# Sm D2 and a Three-Helix Minibinder: A Worked Example in Interface Design

The target is the small nuclear ribonucleoprotein Sm D2.

Target sequence: MSLLNKPKSEVTPEELQKREEEEFNTGPLSVLTQSVKNNTQVLINCRNNKKLLGRVKAFDRHCNMVLENVTEMWTEVPKSGKGKKKSKPVHKDRYISKMFLRGDSVIVVLRTYSSLASRGL

Starting binder sequence: PPPLEVLIPRDDLSEYFGNAREFRDYFNELIEFLRRMGLSDNVERFRRVMKRLMREYARNNPDLSEEERKEVEEILRSQ

Folding the sequences together gives this model.
């Protein structure tokens, strides 16, 4: 009944495009789709203990991404010598205008909402 | 319907965090980042996401020690 039951040789290019659009709009990748469509920020936690807040310009099904207007954040603990008390973590950040992010670096992606962009609030 | 709020490419956060406290601390750091960047209106929603993911963590790890279970429950209660 659905397009998914057709042999692949019988599916038109338009039907293939529709399948992909539905997958990206309703599946887990919709978090990224919304960022592209609405030009909104996402918060990305990476395996290297970096956090990225930025807009998704493009992505693929493997979560490889081109990001724009990125704030990269991390924390550093200053060197602790013997006999010294614990050092307080220091928050660091930097701006990256455009970057490529490998999907295998991604732990979690979270939608963010701007108070100015809140529709219906 | 509204889009999902979270994407986890590997499907399970237990592959990335060694225990419930580490998981909590990671999300608390994200919340502090949100406040510093002027995105405080996202904080309550992110707490709900964290609680949901913590429950999933506990469900996926039925062999947690008694101490770890108490820690998970404390985190869910306090957040």
């Amino acid at each position: 009944m659905s397009l998914l039951n057709k042999p692949k040789s019988e599916v038109t290019p338009e039907e293939l495009q529709k399948r992909e659009e539905e997958e990206f709009n309703t599946g887990p990748l919709s978090v990224l789709t919304q960022s592209v469509k609405n030009n909104t920020q996402v918060l990305i936690n990476c395996r290297n203990n970096k956090k990225l807040l930025g807009r998704v310009k493009a992505f693929d099904r493997h979560c490889n991404m081109v990001l724009e207007n990125v704030t990269e954040m991390w924390t550093e603990v200053p060197k602790s010598g013997k006999g010294k008390k614990k050092s307080k973590p220091v928050h660091k950040d930097r701006y990256i205008s455009k970057m490529f992010l490998r999907g295998d670096s991604v732990i979690v992606v979270l939608r963010t909402y701007s108070s100015l962009a809140s529709r219906g609030l | 319907p509204p889009p999902l709020e979270v994407l986890i490419p590997r499907d399970d956060l237990s592959e990335y965090f060694g225990n419930a406290r580490e998981f909590r601390d990671y999300f608390n750091e994200l919340i502090e980042f949100l406040r510093r960047m002027g995105l405080s209106d996202n904080v309550e929603r992110f707490r709900r996401v964290m609680k949901r993911l913590m429950r999933e963590y506990a469900r996926n790890n039925p062999d947690l020690s008694e101490e770890e279970r108490k820690e998970v429950e404390e985190i869910l209660r306090s957040q």

Every structure and every binding outcome below was computed, not measured at the bench.

## Trial 1: isoleucine in place of Leu34, lysine in place of Leu39

In the starting design, Leu34 on the binder's second helix made only slight contact with the target's Leu43. Leu39, in the loop after that helix, rested against the target's Leu53. The edits were isoleucine in place of Leu34 and lysine in place of Leu39.

Once both edits were in the sequence, predicted affinity was much lower, and the starting design remained the working design. Ile34 only grazed the target's Leu110, and Lys39 found no lasting partner. Binder residues Phe33, Met37 and Arg45 also lost contacts. A charged lysine is probably a poor replacement for a leucine that had a nonpolar neighbor, though the trial does not separate the two edits.

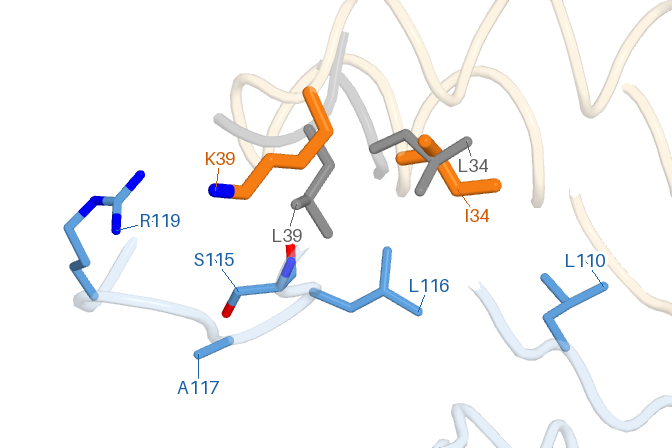
Isoleucine in place of Leu34 and lysine in place of Leu39, with the old side chains gray, the new ones orange and target residues including Leu110, Leu116 and Arg119 blue. Throughout, dashed lines are the polar contacts of just the one model drawn; the description keeps to bonds found in a majority of the models.

## Trial 2: phenylalanine in place of Leu4, methionine in place of Leu7, isoleucine in place of Tyr26, arginine in place of Leu34

Leu4 and Leu7 sat in the binder's N-terminal loop. Leu4 brushed several target residues, among them Pro28 and Arg111. Leu7 was far more engaged, nestling among the target's Pro28, Leu29, Val31, Leu32, Cys63 and Val109 and pairing backbone to backbone with Val109. On the second helix, Tyr26 lay against Asn45 and Leu34 lightly touched Leu43. Phenylalanine, methionine, isoleucine and arginine replaced them, in that order.

The interface with all four edits was likely much worse than that of the working design, which was kept. The model gave no dependable placement for the new side chains, so the contacts cannot show which edit did the harm.

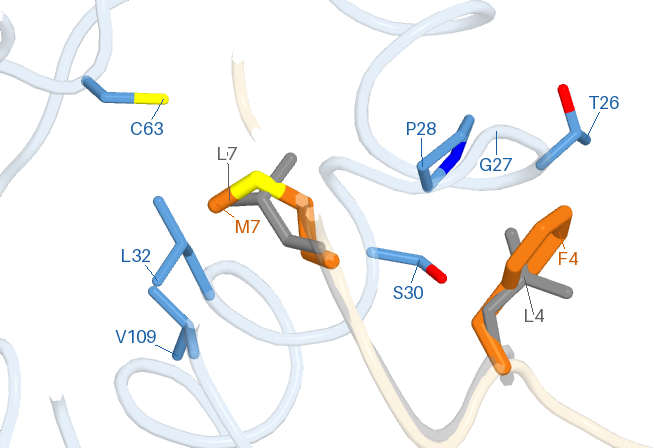
Phenylalanine in place of Leu4 and methionine in place of Leu7, near target residues Pro28, Leu32, Cys63 and Val109.

## Trial 3: phenylalanine in place of Leu7, valine in place of Ile8

Leu7 again gave up its place in the target's nonpolar pocket, this time to phenylalanine. Its neighbor Ile8, which only skimmed the target's Ile107 and Val108, became valine.

Following these edits, the complex was predicted to show improved binding, and both were carried forward. Phe7 kept the backbone pairing with Val109 and lay against Pro28 and Val31, while Val8 touched the target as lightly as Ile8 had. The binder also shifted in the model: Pro2 reached Tyr113, Leu4 reached Leu110, and Glu5 formed a salt bridge with Arg111. These new contacts may account for the gain, but the two edits cannot be credited separately.

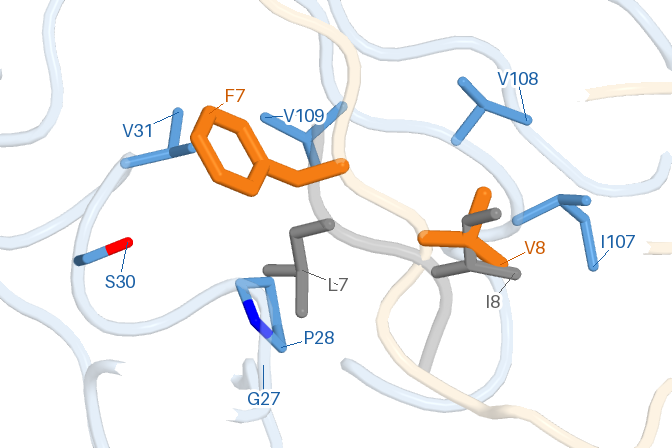
Phenylalanine in place of Leu7 and valine in place of Ile8, beside target residues Pro28, Val31, Val108 and Val109.

## Trial 4: asparagine in place of Tyr26, serine in place of Arg36

In the shifted pose, Tyr26 hydrogen-bonded to the Asn45 side chain and to the backbones of Asn45 and Cys46, and it covered Cys46, Asn49 and Ile107. Arg36, farther along the same helix, hydrogen-bonded to the target's His91 and lay against it. Asparagine replaced Tyr26, and serine replaced Arg36.

The pair likely disfavored complex formation, and the working design was unchanged. Asn26 kept one hydrogen bond to Asn45, but Ser36 lost His91 altogether. Both new side chains are smaller, which probably left less of the target covered.

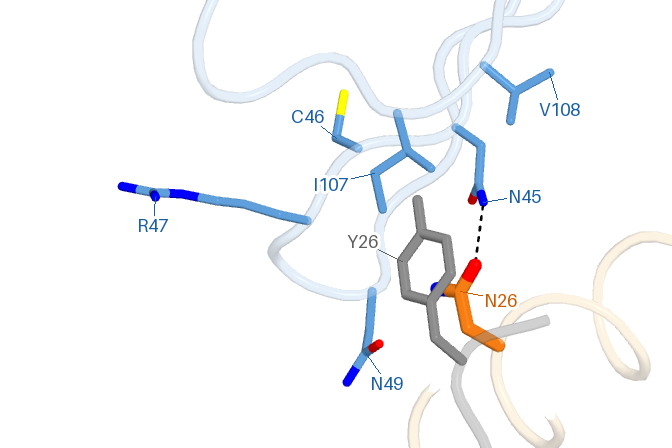
Asparagine in place of Tyr26, facing target residues Asn45, Cys46, Asn49 and Ile107.

## Trial 5: lysine in place of Leu13, arginine in place of Phe27

Leu13, on the first helix, made slight contact with the target's Ile107. Phe27, on the second, sat against Val108. The edits put lysine at position 13 and arginine at position 27.

Once these edits were in the sequence, predicted affinity was much lower, and neither was kept. No reliable pose emerged from which to read new contacts. Placing two positive charges beside nonpolar target residues is a likely cause, though either edit alone might have been enough.

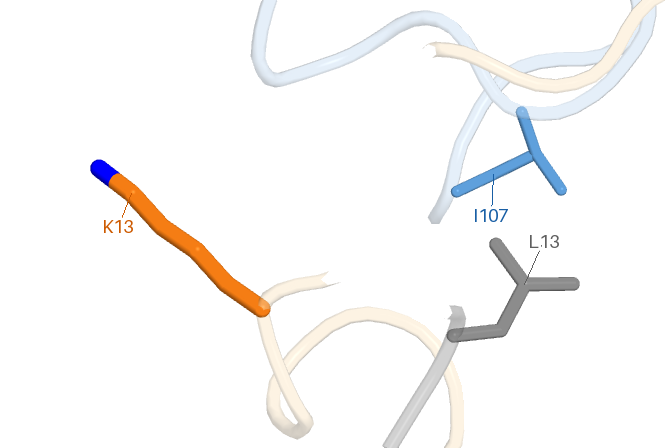
Lysine in place of Leu13, near the target's Ile107, with the variant laid onto the earlier design's pose.

## Trial 6: phenylalanine in place of Leu4, isoleucine in place of Arg36

Leu4 now lay against the target's Leu110 and Thr112, and Arg36 still held His91 through a hydrogen bond and close packing. Phenylalanine replaced Leu4, and isoleucine replaced Arg36.

The resulting interface was likely worse than the working design's, so the working design stood. Phe4 kept both of its neighbors and added Arg111, whereas Ile36 hardly met His91. Isoleucine cannot supply arginine's hydrogen bond, which may explain part of the loss.

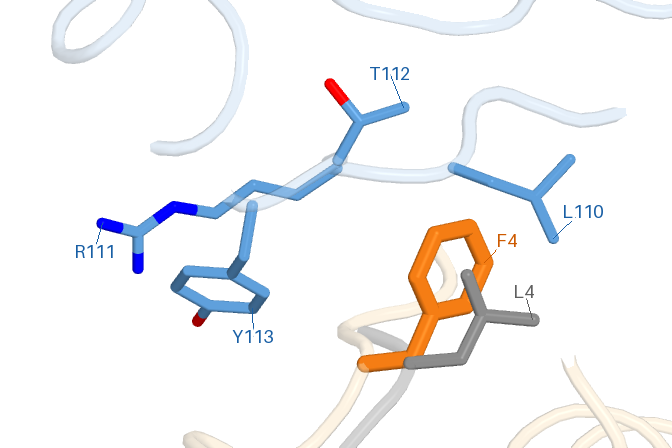
Phenylalanine in place of Leu4, among target residues Leu110, Arg111, Thr112 and Tyr113.

## Trial 7: isoleucine in place of Leu4, methionine in place of Leu30, leucine in place of Phe33, valine in place of Leu39

Leu4 still contacted Leu110 and Thr112. Leu30, mid-way along the second helix, rested on Asn45, and Phe33, one turn later, covered Leu43, Lys51 and Met73. Leu39 had only a passing contact with Thr112. Isoleucine, methionine, leucine and valine were substituted in turn.

Following the four edits, the complex was predicted to show severely impaired binding, and none was retained. Met30 actually gained neighbors, reaching Leu43 and Lys51 as well as Asn45. Leu33, however, kept only Lys51, Ile4 merely grazed Arg111, and Tyr26 lost its hydrogen bonds. The smaller leucine at position 33 probably covered less nonpolar surface than phenylalanine, but four edits moved together.

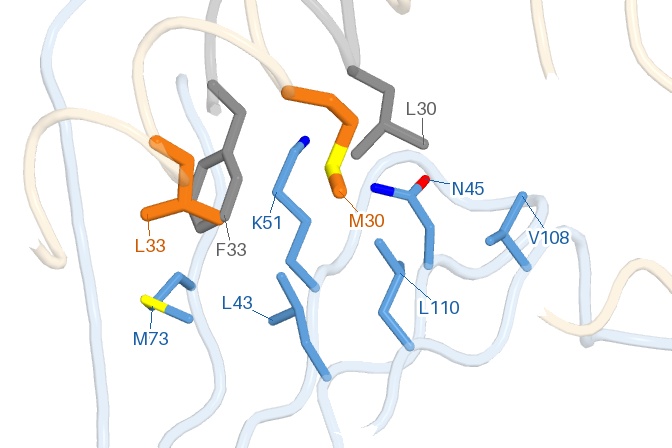
Methionine in place of Leu30 and leucine in place of Phe33, by target residues Leu43, Asn45, Lys51 and Met73.

## Trial 8: valine in place of Glu29, tyrosine in place of Leu30

Glu29, on the second helix, formed a salt bridge with the target's Lys51, and its neighbor Leu30 lay on Asn45. Valine replaced the glutamate, and tyrosine replaced the leucine.

Together the edits likely disfavored complex formation strongly, and the working design stayed in place. The model did not settle on a trustworthy pose. Valine carries no charge to offer Lys51, but whether that or the bulkier Tyr30 mattered more cannot be told.

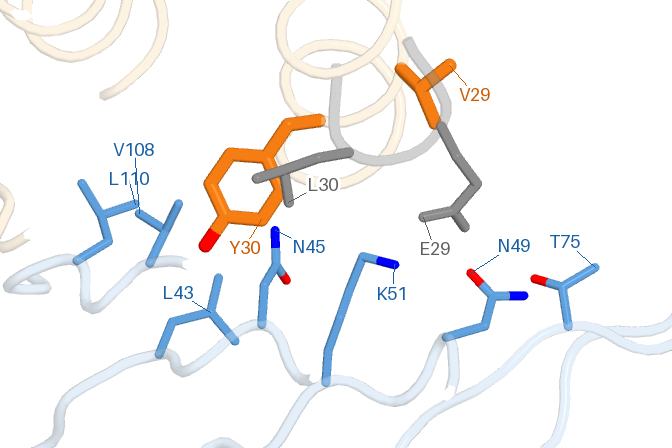
Valine in place of Glu29 and tyrosine in place of Leu30, near target residues Asn45, Asn49, Lys51 and Thr75.

## Trial 9: aspartate in place of Glu5, isoleucine in place of Phe46

Glu5, in the N-terminal loop, engaged the target's Arg111 by backbone pairing, close packing and a salt bridge. Phe46, on the third helix, had only a fleeting contact with Val108. Aspartate replaced Glu5, and isoleucine replaced Phe46.

Once both edits were in the sequence, affinity was predicted to be higher, and both joined the working design. Asp5 kept its backbone pairing with Arg111 and gained a hydrogen bond and packing with Tyr113, while Ile46 settled against Leu110. Either change could have contributed, since aspartate retains the negative charge and isoleucine is suitably nonpolar for Leu110.

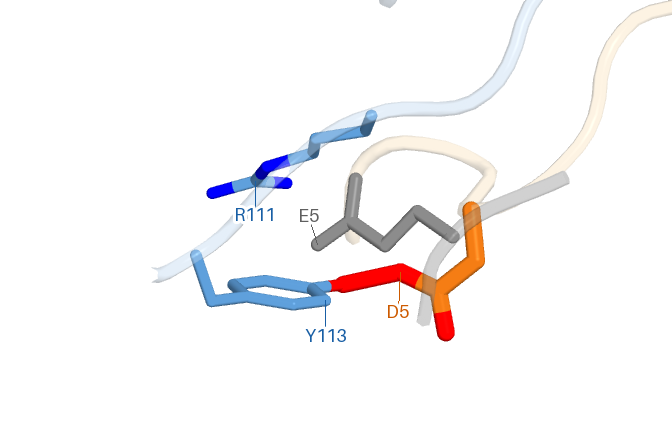
Aspartate in place of Glu5, beside target residues Arg111 and Tyr113.

## Trial 10: alanine in place of Glu29, lysine in place of Arg36

Glu29 still bridged to Lys51, and Arg36 still hydrogen-bonded to and lay against His91. The edits were alanine for the glutamate and lysine for the arginine.

The interface carrying this pair was likely worse than that of the working design, which went forward unaltered. Neither new residue kept a lasting target contact. Alanine removed the charge facing Lys51. Lysine preserved the positive charge at position 36 but not the contact with His91, so charge alone was apparently not enough there.

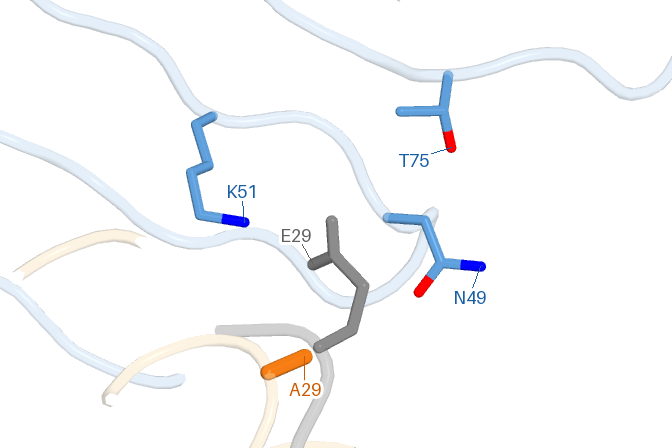
Alanine in place of Glu29, near target residues Asn49, Lys51 and Thr75.

## Trial 11: serine in place of Pro3, glutamate in place of Pro9, glutamate in place of Arg10, isoleucine in place of Leu30

Three of these positions lay in the N-terminal loop. Pro3 rested on the target's Arg111, Pro9 on Cys63 and Val106, and Arg10 against Asp104, with a hydrogen bond to the backbone of Gly103. On the second helix, Leu30 touched Asn45 and Val108. Serine, glutamate, glutamate and isoleucine took their places.

Following these edits, the complex was predicted to show severely impaired binding, and the working design was retained. Ser3 and Glu10 held nothing steadily, and Glu9 kept only a backbone pairing with Ile107. Ile30 was well occupied, against Leu43, Asn45 and Leu110. Reversing the charge at position 10, close to the target's Asp104, is one plausible cost among several.

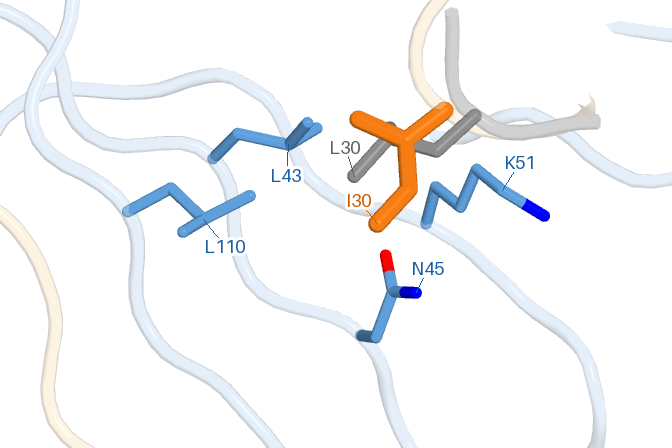
Isoleucine in place of Leu30, by target residues Leu43, Asn45, Lys51 and Leu110, with the old binder laid onto the new pose.

## Trial 12: asparagine in place of Phe27, histidine in place of Leu30

Phe27 lay against Val108, and Leu30 met both Val108 and Asn45. These neighbors on the second helix became asparagine and histidine.

The two edits likely disfavored complex formation by a wide margin, and neither was adopted. Asn27 had no stable contact, while His30 reached Leu43, Asn45 and Lys51. Polar asparagine is probably a poor substitute for an aromatic ring beside valine, though histidine's share is unknown.

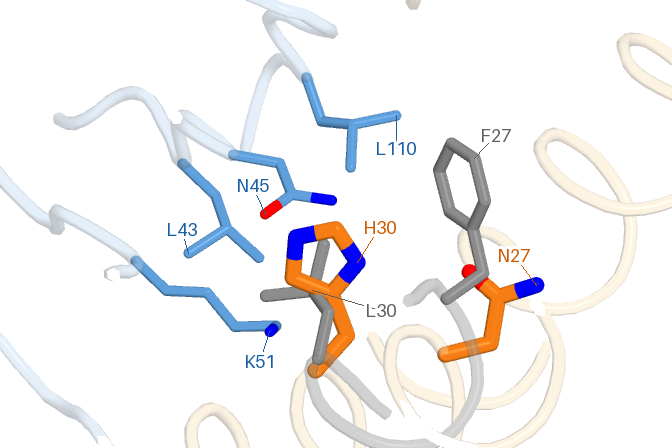
Asparagine in place of Phe27 and histidine in place of Leu30, near target residues Leu43, Asn45, Lys51 and Leu110, with the old binder laid onto the new pose.

## Trial 13: leucine in place of Phe7, valine in place of Ser14, methionine in place of Leu39, arginine in place of Asn60

Phe7 occupied the pocket formed by Pro28, Leu29, Val31, Cys63 and Val109, and Leu39 rested on Leu116. Ser14 on the first helix and Asn60 on the third had no steady target contact. Leucine returned to position 7, and valine, methionine and arginine entered at 14, 39 and 60.

Once all four edits were in the sequence, affinity was predicted to be higher, and all were carried forward. Leu7 kept the backbone pairing with Val109 and exchanged Cys63 for Leu32. Met39 touched Leu43 as well as Leu116. Val14 and Arg60 still met nothing on the target, so the contacts do not reveal what they contributed, if anything.

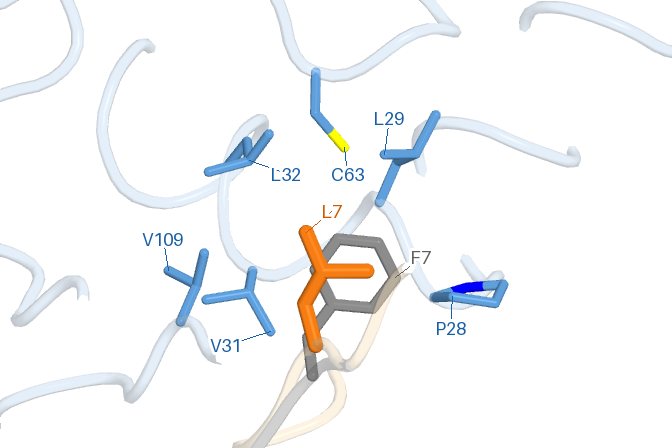
Leucine in place of Phe7, among target residues Pro28, Leu29, Val31, Leu32 and Val109.

## Trial 14: serine in place of Asp5, serine in place of Leu30

Asp5 now held Arg111 through backbone pairing, packing and a salt bridge, and it hydrogen-bonded to Tyr113. Leu30 lay on Asn45. Serine replaced both.

The doubly edited interface was likely worse than the working design's, and the edits were dropped. Ser5 kept only the backbone pairing, as expected of a side chain with no charge to offer Arg111. Ser30 gained hydrogen bonds to Asn45 and Lys51, which evidently did not make up for the losses elsewhere.

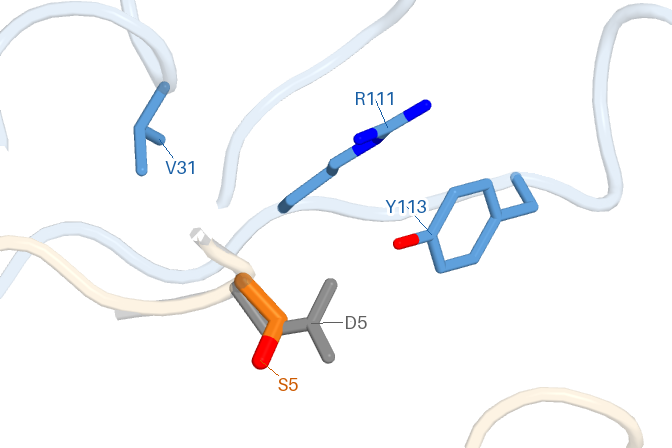
Serine in place of Asp5, near target residues Val31, Arg111 and Tyr113.

## Trial 15: glutamate in place of Pro3, phenylalanine in place of Leu7

Pro3 now only brushed Ser30, Gln34 and Arg111, while Leu7 filled its usual pocket. Glutamate replaced Pro3, and phenylalanine came back at position 7.

Following these edits, the complex was predicted to show essentially unchanged binding, and the working design was kept. Glu3 had no lasting contact. Phe7 exchanged Leu32 for Cys63 and preserved the pairing with Val109. Both side chains are nonpolar and large enough to cover the pocket, which may be why the swap mattered little.

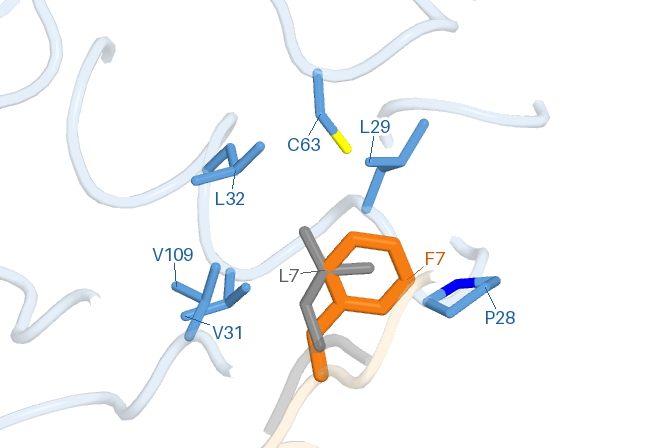
Phenylalanine in place of Leu7, among target residues Pro28, Leu29, Val31, Cys63 and Val109.

## Trial 16: glutamate in place of Leu4, glycine in place of Glu29

Leu4 now hydrogen-bonded to Ser30 through its own backbone, and Glu29 kept its salt bridge with Lys51. Glutamate replaced the first, and glycine the second.

The pair likely left complex formation about as favorable as before, so the working design did not change. Glu4 lay against Gly27 and Pro28, while Gly29 scarcely met Lys51. The lost salt bridge therefore had no visible net cost here, unless the edit at position 4 offset it.

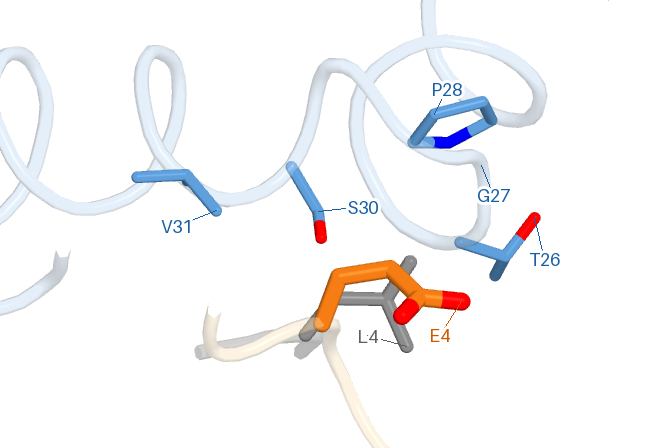
Glutamate in place of Leu4, near target residues Gly27, Pro28 and Ser30.

## Trial 17: histidine in place of Tyr26, glutamine in place of Met37

Tyr26 hydrogen-bonded to Asn45 and to the backbone of Cys46, and it covered Arg47, Asn49 and Ile107. Met37, near the end of the second helix, had slight contact with Leu116, Arg119 and Leu121. The edits were histidine and glutamine, respectively.

Once both were in the sequence, predicted affinity was lower, and neither was kept. His26 made only weak contact with Asn45, Asn49 and Lys51, whereas Gln37 moved onto Leu53 and Thr71. Asp5 also lost its salt bridge with Arg111. The smaller ring at position 26 probably covered less of the target.

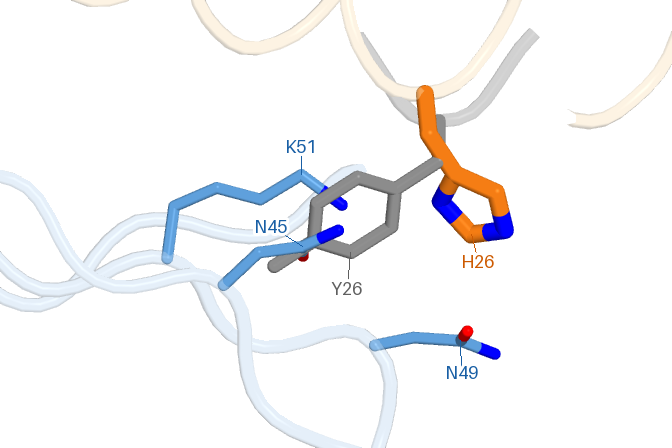
Histidine in place of Tyr26, facing target residues Asn45, Asn49 and Lys51, with the old binder laid onto the new pose.

## Trial 18: tyrosine in place of Leu13, asparagine in place of Tyr26

Leu13 lay against Ile107, and Tyr26 held the same broad set of contacts as before. Tyrosine replaced the leucine, and asparagine replaced the tyrosine.

The new interface was likely about equal to that of the working design, which stayed as it was. Tyr13 lightly touched Ile107 and Val108, and Asn26 hydrogen-bonded to Asn45 and Lys51. Those polar contacts may have offset the lost coverage, but the pose also shifted, and the two edits cannot be separated.

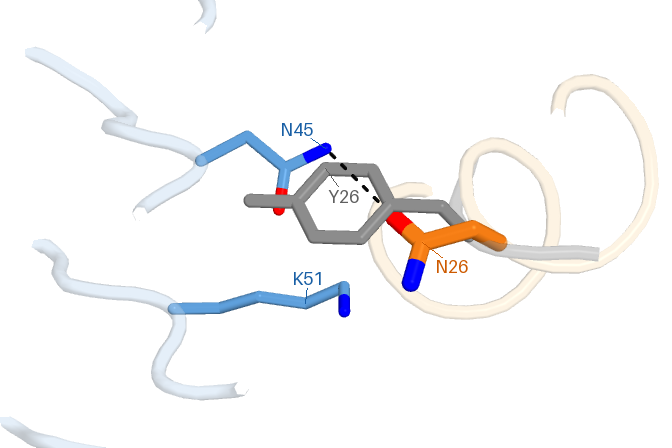
Asparagine in place of Tyr26, beside target residues Asn45 and Lys51, with the old binder laid onto the new pose.

## Trial 19: leucine in place of Pro3, phenylalanine in place of Asn42

Pro3 made the same faint contacts as before, and Asn42, on the third helix, rested on Leu110. Leucine and phenylalanine replaced them.

Following these edits, the complex was predicted to show essentially unchanged binding, and neither was adopted. Leu3 barely met Arg111, and Phe42 stayed on Leu110. Ile46 lost its place on Leu110, which may have canceled any benefit from the larger ring.

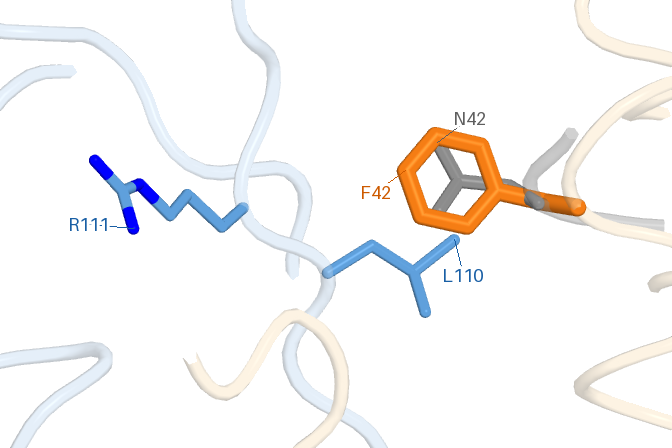
Phenylalanine in place of Asn42, near target residues Leu110 and Arg111.

## The final design

The best design overall was the one that emerged from trial 13. It differs from the start by aspartate at position 5, valine at 8 and 14, methionine at 39, isoleucine at 46 and arginine at 60; position 7 is leucine again. Its binding was predicted to be far better than the starting design's, with a confidently modeled interface.

Final binder sequence: PPPLDVLVPRDDLVEYFGNAREFRDYFNELIEFLRRMGMSDNVERIRRVMKRLMREYARRNPDLSEEERKEVEEILRSQ

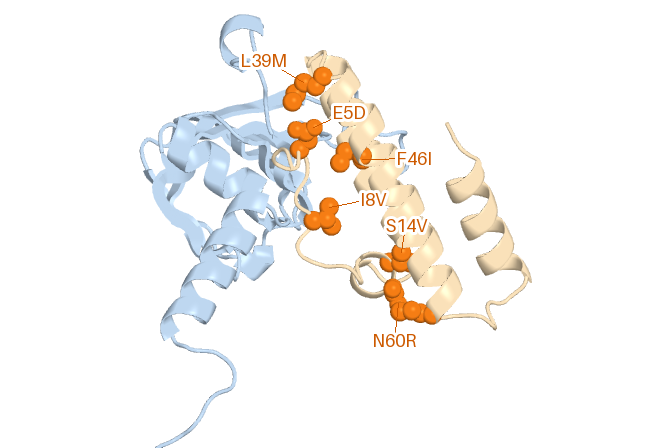
The whole final complex, with Sm D2 pale blue, the binder pale orange and the side chains that differ from the start shown as orange spheres.

## What this target wants from a binder

The predictions favor a nonpolar side chain at position 7, in the pocket lined by the target's Pro28, Leu29, Val31 and Val109. Leucine and phenylalanine both served there. At position 5 they favor a negative charge facing Arg111, with aspartate also reaching Tyr113; serine appeared only in a weaker design, alongside another edit.

On the second helix, Phe27 beside Val108 and Phe33 over Leu43, Lys51 and Met73 are best left as large aromatics. Every design that changed either was predicted to be much worse. Leu30 was replaced five times, always in company and never with success, even when the new residue gained contacts. Arg36, next to His91, was likewise never replaced without a predicted loss, and lysine did not stand in for it.

Other positions are less certain. Tyr26 makes many contacts, yet asparagine there accompanied one loss and one unchanged result. Glu29 suits Lys51, but glycine was tolerated in one pairing. Positions 3 and 4 accepted some changes, including glutamate. Position 39 seems to favor methionine near Leu43 and Leu116, and position 46 isoleucine near Leu110, although both arrived with other edits.

What to avoid, on these predictions, is positive charge or small polar groups where the binder meets Ile107 and Val108, and the loss of negative charge opposite Arg111. More contacts did not always mean better predicted binding, so a contact list is best read as a guide, not a verdict.